Biochemist: What catches my eye on this target is a glutamate on an exposed strand: a negative charge set among greasy neighbours, so a binder has to satisfy both. The target is a fatty acid kinase subunit A-like C-terminal domain-containing protein from Actinomycetota, and the binder is a small single-chain minibinder.
Target sequence: MQAGLAALVAFNPELSAEENETAMAEAAGRVATGAVTTAARDVRLNGRSVNAGQYVGLLDDEPVTGGSEFEPVARTILERLLAEPREVVTLLTGEEEPDLSGLLAELEQANPELEIEVHEGGQPHYPLLVSAE
Starting binder: MKIFEFEQPIEDRGRSYDLTAEAVYDEDSEFEDKFSFVLSVKEKDVDPDGYHYFLKFLFKPSPEGVFREAFKIFIAARSAFRDFLRRQEEQ

Computed backbone of the complex, before any changes:
Amino acid sequence: MQAGLAALVAFNPELSAEENETAMAEAAGRVATGAVTTAARDVRLNGRSVNAGQYVGLLDDEPVTGGSEFEPVARTILERLLAEPREVVTLLTGEEEPDLSGLLAELEQANPELEIEVHEGGQPHYPLLVSAE
Amino acid sequence: MKIFEFEQPIEDRGRSYDLTAEAVYDEDSEFEDKFSFVLSVKEKDVDPDGYHYFLKFLFKPSPEGVFREAFKIFIAARSAFRDFLRRQEEQ
């Protein structure tokens, strides 16, 4: 395992670096993330084949689903993230912006009290990054 | 290379904040950690005590993973800032 450089995170200058790191770690523990990316090569996921250029859905860093269409892959990721009660979902769209209108309507209907935030992140390779907290 | 960049307003108890997040991957960096992330938070119309920010450098062994890690760092930092605001309300 290659050692990384730890970085100091400070969001409140009235607190010590250690206190800010503790706040950051506590916040990180409440957040679940997912992503939809495109496969760089043919892979097998849970016994199914996903061809290069098709979509792969991840929960945190673990590939868990894939397919030829964006929406079913993204729906699976969102459903998995919302298997536990959440207050806020954040979607960050990539350079190739997907049509989220159907998914957003489904989320709002199934989760009327959920706060849903959508931002244009512009990132390459990841049509969608998602978090739930 | 810019991983993502965006701005988000945050409203809390009649006060407004501008949150800016930027994540960059620099292959030409002289450090082993080629990733940088900056979160800037400034209260609107309040000068000069309104800055809070997170600055984090991480070593990333895989370029694919840096997008997800940058996003996780952003969400955690924003959540920590929202918690900070909540605790002020409780006091």
That glutamate is the target's Glu117. What faces it at the start?

Structural biologist: The binder's Gln8, on its first strand, hydrogen-bonds to it, and Arg78 and Arg82, on the long helix, form salt bridges with it. Nearby, the helix also covers the target's Thr90 and Leu92, while the binder's strands approach the target loop around Phe11. None of this has been tested at the bench; structures and outcomes alike are computed predictions. Each step is compared with the baseline, the best design so far.

Biochemist: First step: Phe59Gln/Ala76Ile, one replacement in a loop and one on the helix. Tell me whether it leaves the binder binding better or worse than the baseline.

Structural biologist: Better, by prediction, so both replacements join the baseline. Phe59 touches the target's Gln2, and Gln59 holds no steady contact. On the helix, Ala76 meets only the target's Ala28, whereas Ile76 reaches Met24, Ala27, Ala28 and Val31. The larger nonpolar side chain probably suits that greasy patch, though the pair isn't separated here.

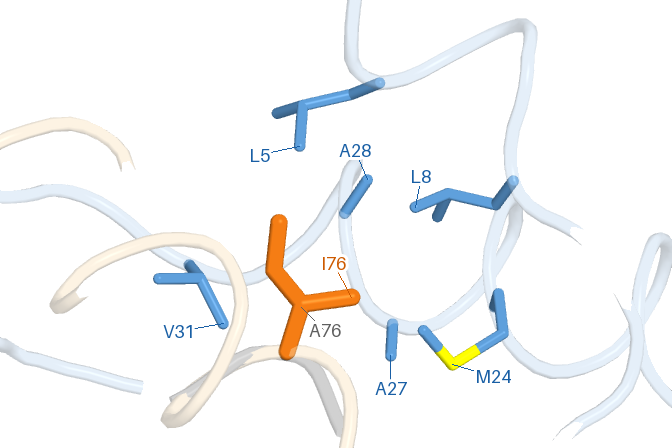
Close-up of Ala76Ile, with the old side chain in gray, the new one in orange and the target's residues, including Met24, Ala28 and Val31, in blue. Here and below, any dashes link polar atoms that lie close in one sampled model; only those that persist from model to model count as bonds in the text.

Biochemist: Next, Phe4Leu/Phe6Gly on the first strand, with Leu39Phe on the third. Where does that variant land relative to the baseline?

Structural biologist: Far below it, the model predicts, and the baseline stays. Phe4 lies against the target's Leu92, which Leu4 only grazes. Phe6 covers Leu92 and His119, and Gly6 touches neither. Phe39 does gain contact with the target's Phe11, but Gln8 loses its hydrogen bond to Glu117. Stripping two aromatic rings from one strand likely leaves Leu92 poorly covered.

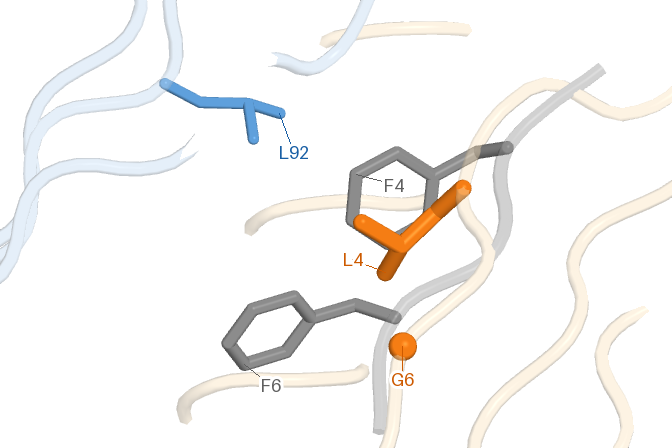
Close-up of Phe6Gly and Phe4Leu beside the target's Leu92, with the old binder laid onto the new pose.

Biochemist: Would ordering Phe57Leu/Phe81Tyr, on the fourth strand and the helix, give me a better binder than the baseline?

Structural biologist: No, a worse one is predicted, so neither is kept. Phe57 makes only slight contact with the target's Gly4 and Leu5, and Leu57 makes none that lasts. Tyr81 still covers the target's Phe11 and Asn12, just as Phe81 does. Neighbours on the fourth strand swap some contacts around, but nothing there clearly explains the loss.

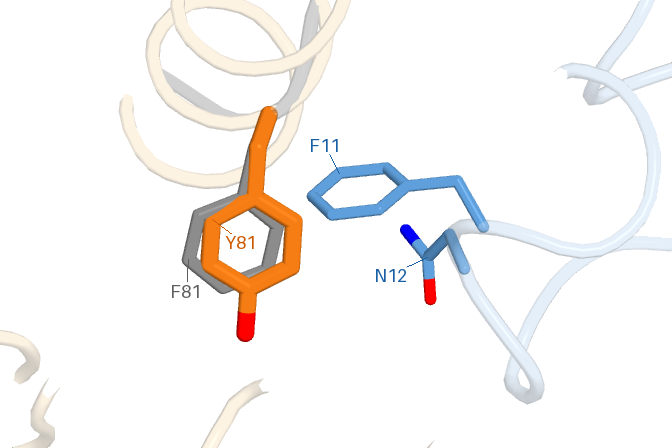
Close-up of Phe81Tyr with the target's Phe11 and Asn12.

Biochemist: Now three on the helix: Arg68Ser/Ile76Phe/Arg78Tyr. Is that variant going to bind the target worse?

Structural biologist: Yes, far worse, according to the prediction, and the baseline is unchanged. Arg68 pairs with the target's Asp61 and hydrogen-bonds to Tyr126; Ile76 fills the Met24 and Val31 patch; Arg78 hydrogen-bonds to Thr90 and bridges Glu117 and Glu133. The variant's placement is too uncertain to read new contacts. Removing two positive charges that face acidic residues is a plausible cause, but Phe76 may contribute.

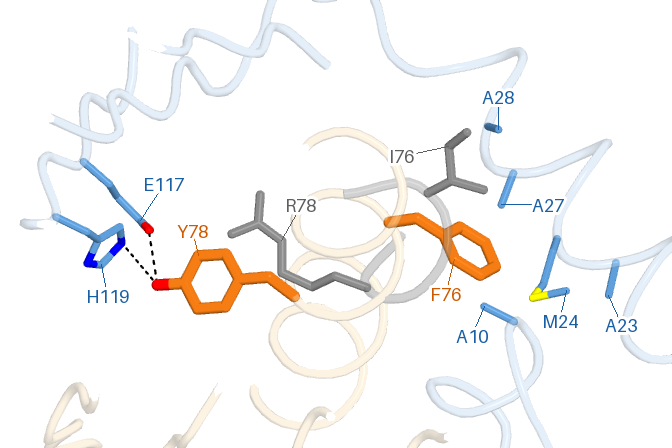
Close-up of Ile76Phe and Arg78Tyr, with target residues including Met24, Ala28, Glu117 and His119.

Biochemist: How does Ala77Asn/Arg78Ser/Ser79Thr, three neighbours on the helix, look for binding?

Structural biologist: Poor: binding is predicted to deteriorate badly, and all three are dropped. In the baseline, Ala77 nestles against the target's Phe11 and Met24, Arg78 serves Thr90, Glu117 and Glu133, and Ser79 hydrogen-bonds to Arg30 and Glu133. The model finds no trustworthy placement for the variant. Ser78 is uncharged and short, so it can't replace arginine's salt bridges, which probably matters; the other two can't be judged separately.

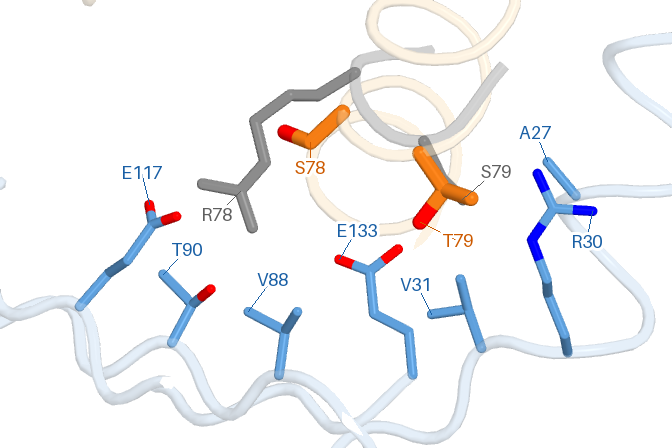
Close-up of Ser79Thr and Arg78Ser near the target's Arg30, Thr90, Glu117 and Glu133, with the variant laid onto the earlier design's pose.

Biochemist: Tell me whether Leu39Ile/Ala77Glu/Gln88Tyr, one on the third strand and two on the helix, improves on the baseline or falls short.

Structural biologist: It falls far short in the predictions, so the baseline stands. Leu39 sits at the edge of the target's Phe11, Ala77 is against Phe11 and Met24, and Gln88 has only a passing touch with Glu14. Again the variant's pose can't be trusted. A likely reason is Glu77, which would put a bulky charge where a small nonpolar residue fits.

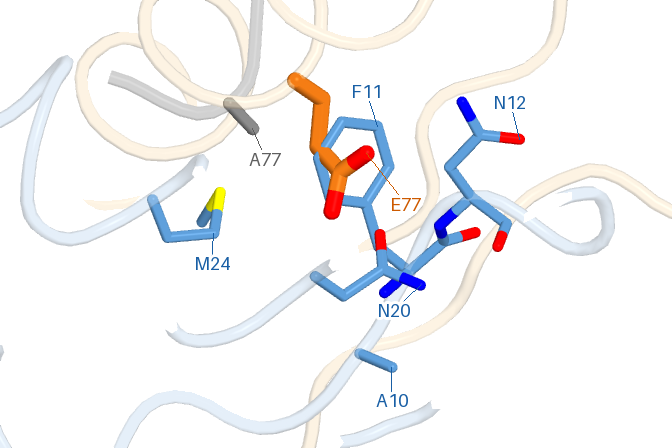
Close-up of Ala77Glu near the target's Phe11, Asn12 and Met24, with the variant laid onto the earlier design's pose.

Biochemist: Where does Gln8Glu/Lys56Glu, on the first and fourth strands, land?

Structural biologist: Below the baseline, by prediction, and it isn't carried forward. Gln8 hydrogen-bonds to the target's Glu117 and lies against His119. Glu8 instead sets one negative charge near another, and that repulsion probably hurts. Position 56 has no steady target contact with either residue, so its share is unclear.

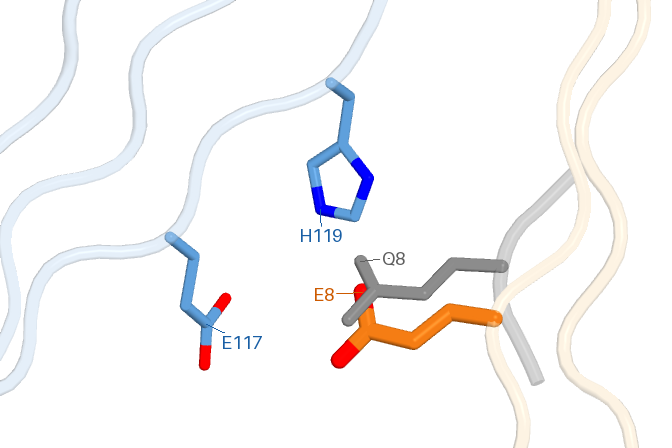
Close-up of Gln8Glu with the target's Glu117 and His119.

Biochemist: Would ordering Phe4Trp/Glu64Ala/Phe84Tyr, one strand residue and two on the helix, give me a better binder?

Structural biologist: Yes, a better binder is predicted, and all three enter the baseline. Trp4 trades Phe4's contact with the target's Leu92 for a side-chain hydrogen bond to the backbone of Gly121 and contact with Gln123. Ala64 keeps the backbone hydrogen bond to Tyr126 and now also rests on His125 and Tyr126. Tyr84 covers Asn12, Glu14 and Leu15, as Phe84 does. Trp4 may help by adding a polar contact while staying large and aromatic, but credit can't be divided.

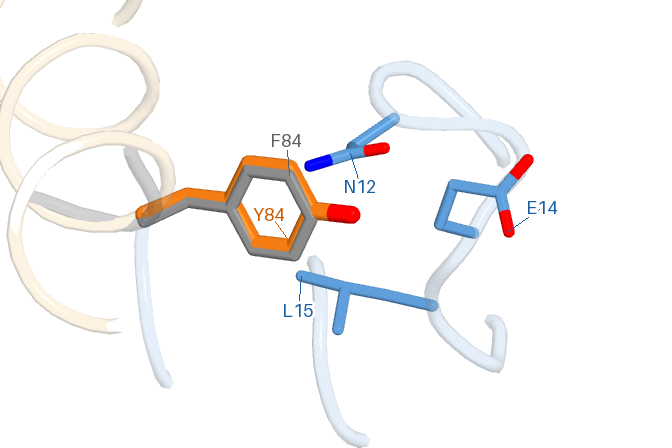
Close-up of Phe84Tyr with the target's Asn12, Glu14 and Leu15.

Biochemist: Is Phe31Glu/Tyr53Leu, in a loop and on the fourth strand, going to bind worse?

Structural biologist: No, about equally, the model suggests, and the baseline is left as it is. Residue 31 has no steady target contact before or after. Tyr53 only skims the target's Val9, Ala10 and Phe11, and Leu53 loses even that. With so little contact at stake, an even result is unsurprising.

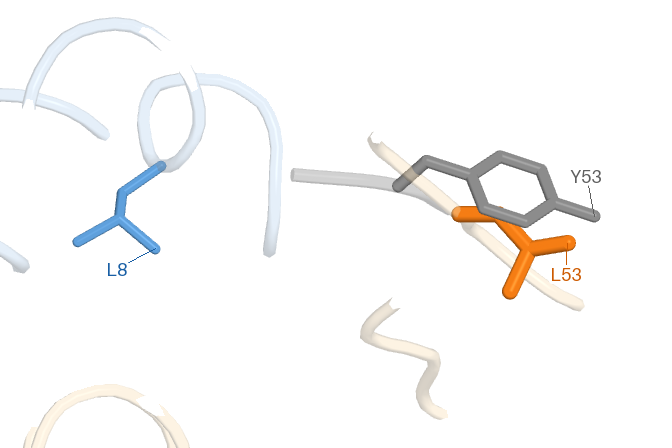
Close-up of Tyr53Leu with the target's Leu8.

Biochemist: How does Pro61Lys/Phe67Ile/Ile75Met look? The first is in a loop, the others on the helix.

Structural biologist: Promising: binding is predicted to improve, so the baseline takes on all three. Lys61, like Pro61, has no steady target contact. Phe67 spans the target's Gln123, Pro124, His125 and Tyr126, while Ile67 keeps only Pro124 and Tyr126. Met75 stays on Thr90 and Ser131 but gives up Val31. The listed contacts shrink, so they don't explain the gain.

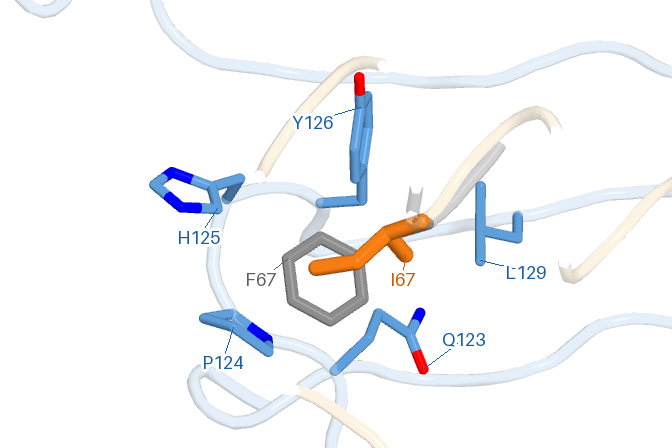
Close-up of Phe67Ile with target residues including Gln123, Pro124, His125 and Tyr126.

Biochemist: Tell me whether Leu19Val/Phe81Met, on the second strand and the helix, leaves the binder better or worse.

Structural biologist: Far worse, by prediction, and the baseline holds. Leu19 touches the target's Phe11; Val19 doesn't, and the binder's Leu39 loses Phe11 as well. Met81 still covers Phe11 and Asn12. Valine's shorter side chain may leave Phe11 less well packed, though losing the aromatic ring at 81 could matter too.

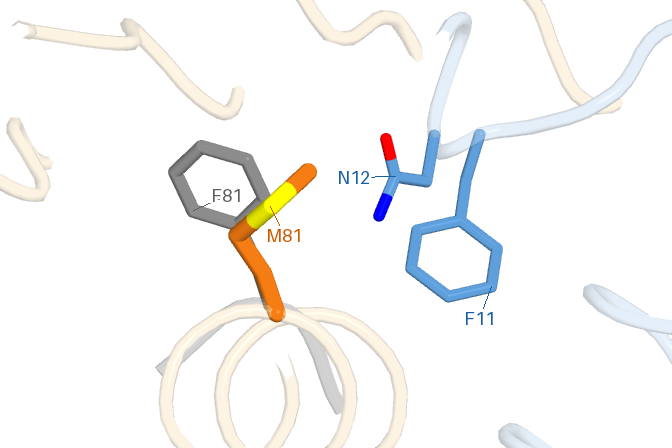
Close-up of Phe81Met with the target's Phe11 and Asn12.

Biochemist: Where does Phe6His/Ala64Phe/Arg68Phe land? That's the first strand and two helix positions.

Structural biologist: Below the baseline in the predictions, so none is adopted. His6 keeps the target's Leu92 and His119 but loses Gly121. Phe64 shifts from Tyr126 to Pro124 beside His125, keeping its backbone hydrogen bond to Tyr126. Phe68 touches a broader surface, including Thr33, Ala35 and Leu129, yet loses Arg68's salt bridge with Asp61 and hydrogen bond to Tyr126. Extra nonpolar contact probably doesn't repay that lost charge pairing.

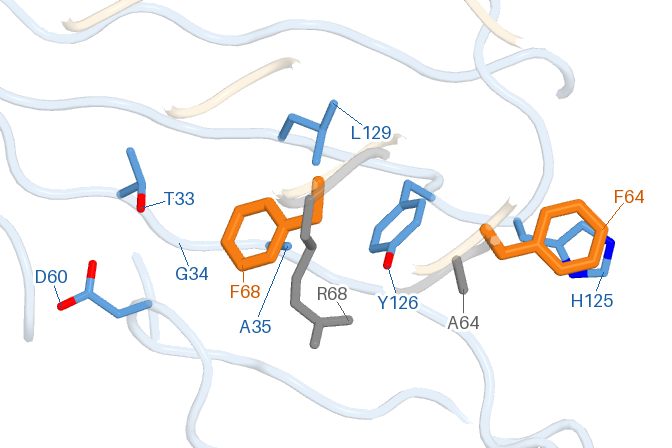
Close-up of Arg68Phe and Ala64Phe, with target residues including Thr33, Ala35, Asp60, His125 and Tyr126.

Biochemist: Would ordering Tyr53Arg/Arg78His, on the fourth strand and the helix, give me a better binder?

Structural biologist: No, a worse binder is expected, and the baseline remains. Tyr53 now rests on the target's Phe11, and Arg53 doesn't. His78 keeps none of Arg78's contacts with Thr90, Glu117 and Glu133, and Arg82 loses its own salt bridge with Glu117. The likeliest reason is weaker charge pairing around that glutamate.

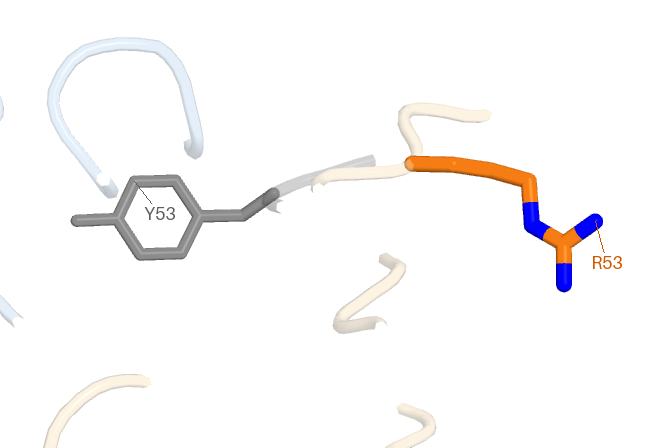
Close-up of Tyr53Arg, with the old binder laid onto the new pose and no target residue close enough to be drawn.

Biochemist: Is Tyr53Phe/Lys72Ile/Arg78Glu, one strand residue and two on the helix, going to bind worse?

Structural biologist: Yes, worse, the model predicts, and it is set aside. Phe53 moves from the target's Phe11 to Ala7. Ile72 keeps Thr33 but loses Met1 and Lys72's salt bridge with Asp60. Glu78 gives up Arg78's bonds and sits near Glu117 with the same charge, so repulsion is a reasonable explanation.

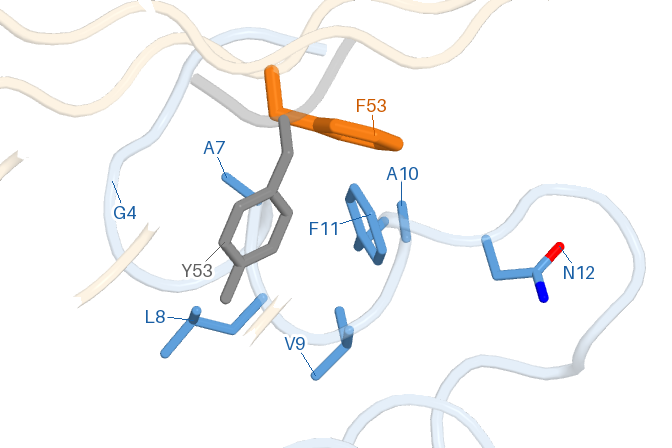
Close-up of Tyr53Phe, with target residues including Ala7, Val9, Phe11 and Asn12.

Biochemist: How does Leu39Asn/Tyr51Ser/Arg78Lys look? Two are on strands, and the last keeps the helix's positive charge.

Structural biologist: Poor; predicted binding deteriorates, and the baseline doesn't change. Lys78 keeps the salt bridge with the target's Glu117 but loses Thr90 and Glu133. Asn39 loses Phe11, and Ser51 loses Pro13. Other binder residues, Leu19, Val41 and Ala77, let go of Phe11 too. Swapping nonpolar and aromatic side chains for small polar ones probably weakens the grip on that loop.

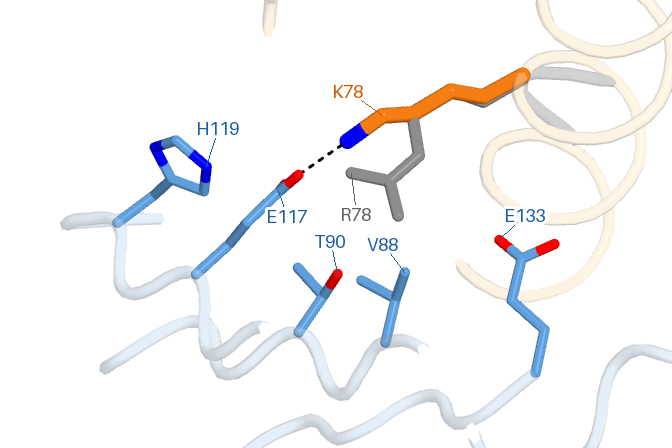
Close-up of Arg78Lys, with target residues including Thr90, Glu117, His119 and Glu133.

Biochemist: Tell me whether Met75Ile/Ile76Thr, side by side on the helix, binds better or worse.

Structural biologist: Neither; predicted binding is about equal, and the baseline is kept. Ile75 stays on the target's Thr90 and Ser131 and regains Val31. Thr76 holds Met24, Ala27 and Ala28 but loses Val31. One contact may offset the other, since both residues are mid-sized and partly nonpolar.

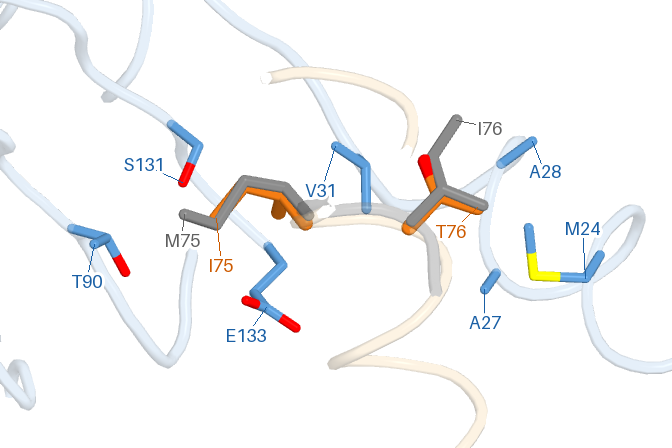
Close-up of Ile76Thr and Met75Ile, with target residues including Met24, Ala28, Val31, Thr90 and Ser131.

Biochemist: And where does Ile73Val/Ala80Ser, also on the helix, land?

Structural biologist: On par with the baseline, by prediction, so nothing is carried forward. Val73 picks up the target's Leu8, which Ile73 doesn't steadily touch. Ser80 stays on Ala23 and Met24, as Ala80 does. Serine is nearly as small as alanine, which may be why it is tolerated.

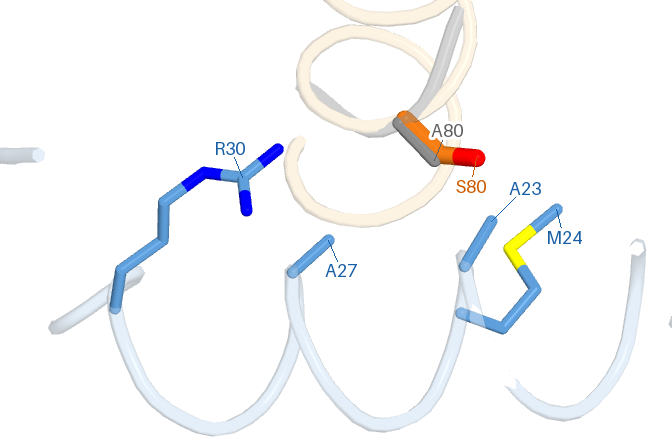
Close-up of Ala80Ser, with target residues including Ala23, Met24 and Arg30.

Biochemist: So which design stands at the end?

Structural biologist: The one carrying Trp4, Gln59, Lys61, Ala64, Ile67, Met75, Ile76 and Tyr84. It is predicted to bind far better than the starting design, though whether it really binds is unknown.
Final binder: MKIWEFEQPIEDRGRSYDLTAEAVYDEDSEFEDKFSFVLSVKEKDVDPDGYHYFLKFLQKKSPAGVIREAFKIFMIARSAFRDYLRRQEEQ

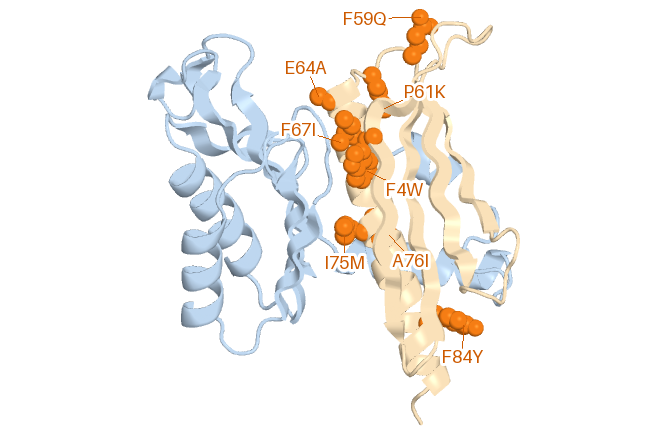
The whole final complex, with the target in pale blue, the binder in pale orange and the side chains that differ from the start as orange spheres.

Biochemist: Then what does this target want from a binder?

Structural biologist: The predictions favor a long arginine at 78, reaching Thr90, Glu117 and Glu133 together. Serine, tyrosine, histidine, glutamate and even lysine all appear in losing variants, though always alongside other replacements. Position 8 should stay neutral and polar, since a negative charge there faces Glu117. Arg68 and Lys72 suit the acidic pair Asp60 and Asp61, and nonpolar substitutes appear only in losing combinations.

Around those charges, the target wants nonpolar cover. Large aromatics at 4 and 6 look favorable, with Trp4 in a winning combination. Position 76 accepts isoleucine or threonine against Met24 and Ala28, while phenylalanine there is doubtful. Positions 77 and 80 sit close to the target and call for small residues: asparagine and glutamate at 77 fall in failing sets, while serine at 80 is tolerated.

For the Phe11 loop, the predictions favor keeping Leu19, Leu39, Tyr51 and Phe81. Position 53 is more forgiving, since leucine there comes out even. What to avoid is negative charge facing Glu117, bulk or charge at 77, and trading the arginines for greasy contact. Because most replacements come in groups, treat the single-position lessons as leads to test one at a time.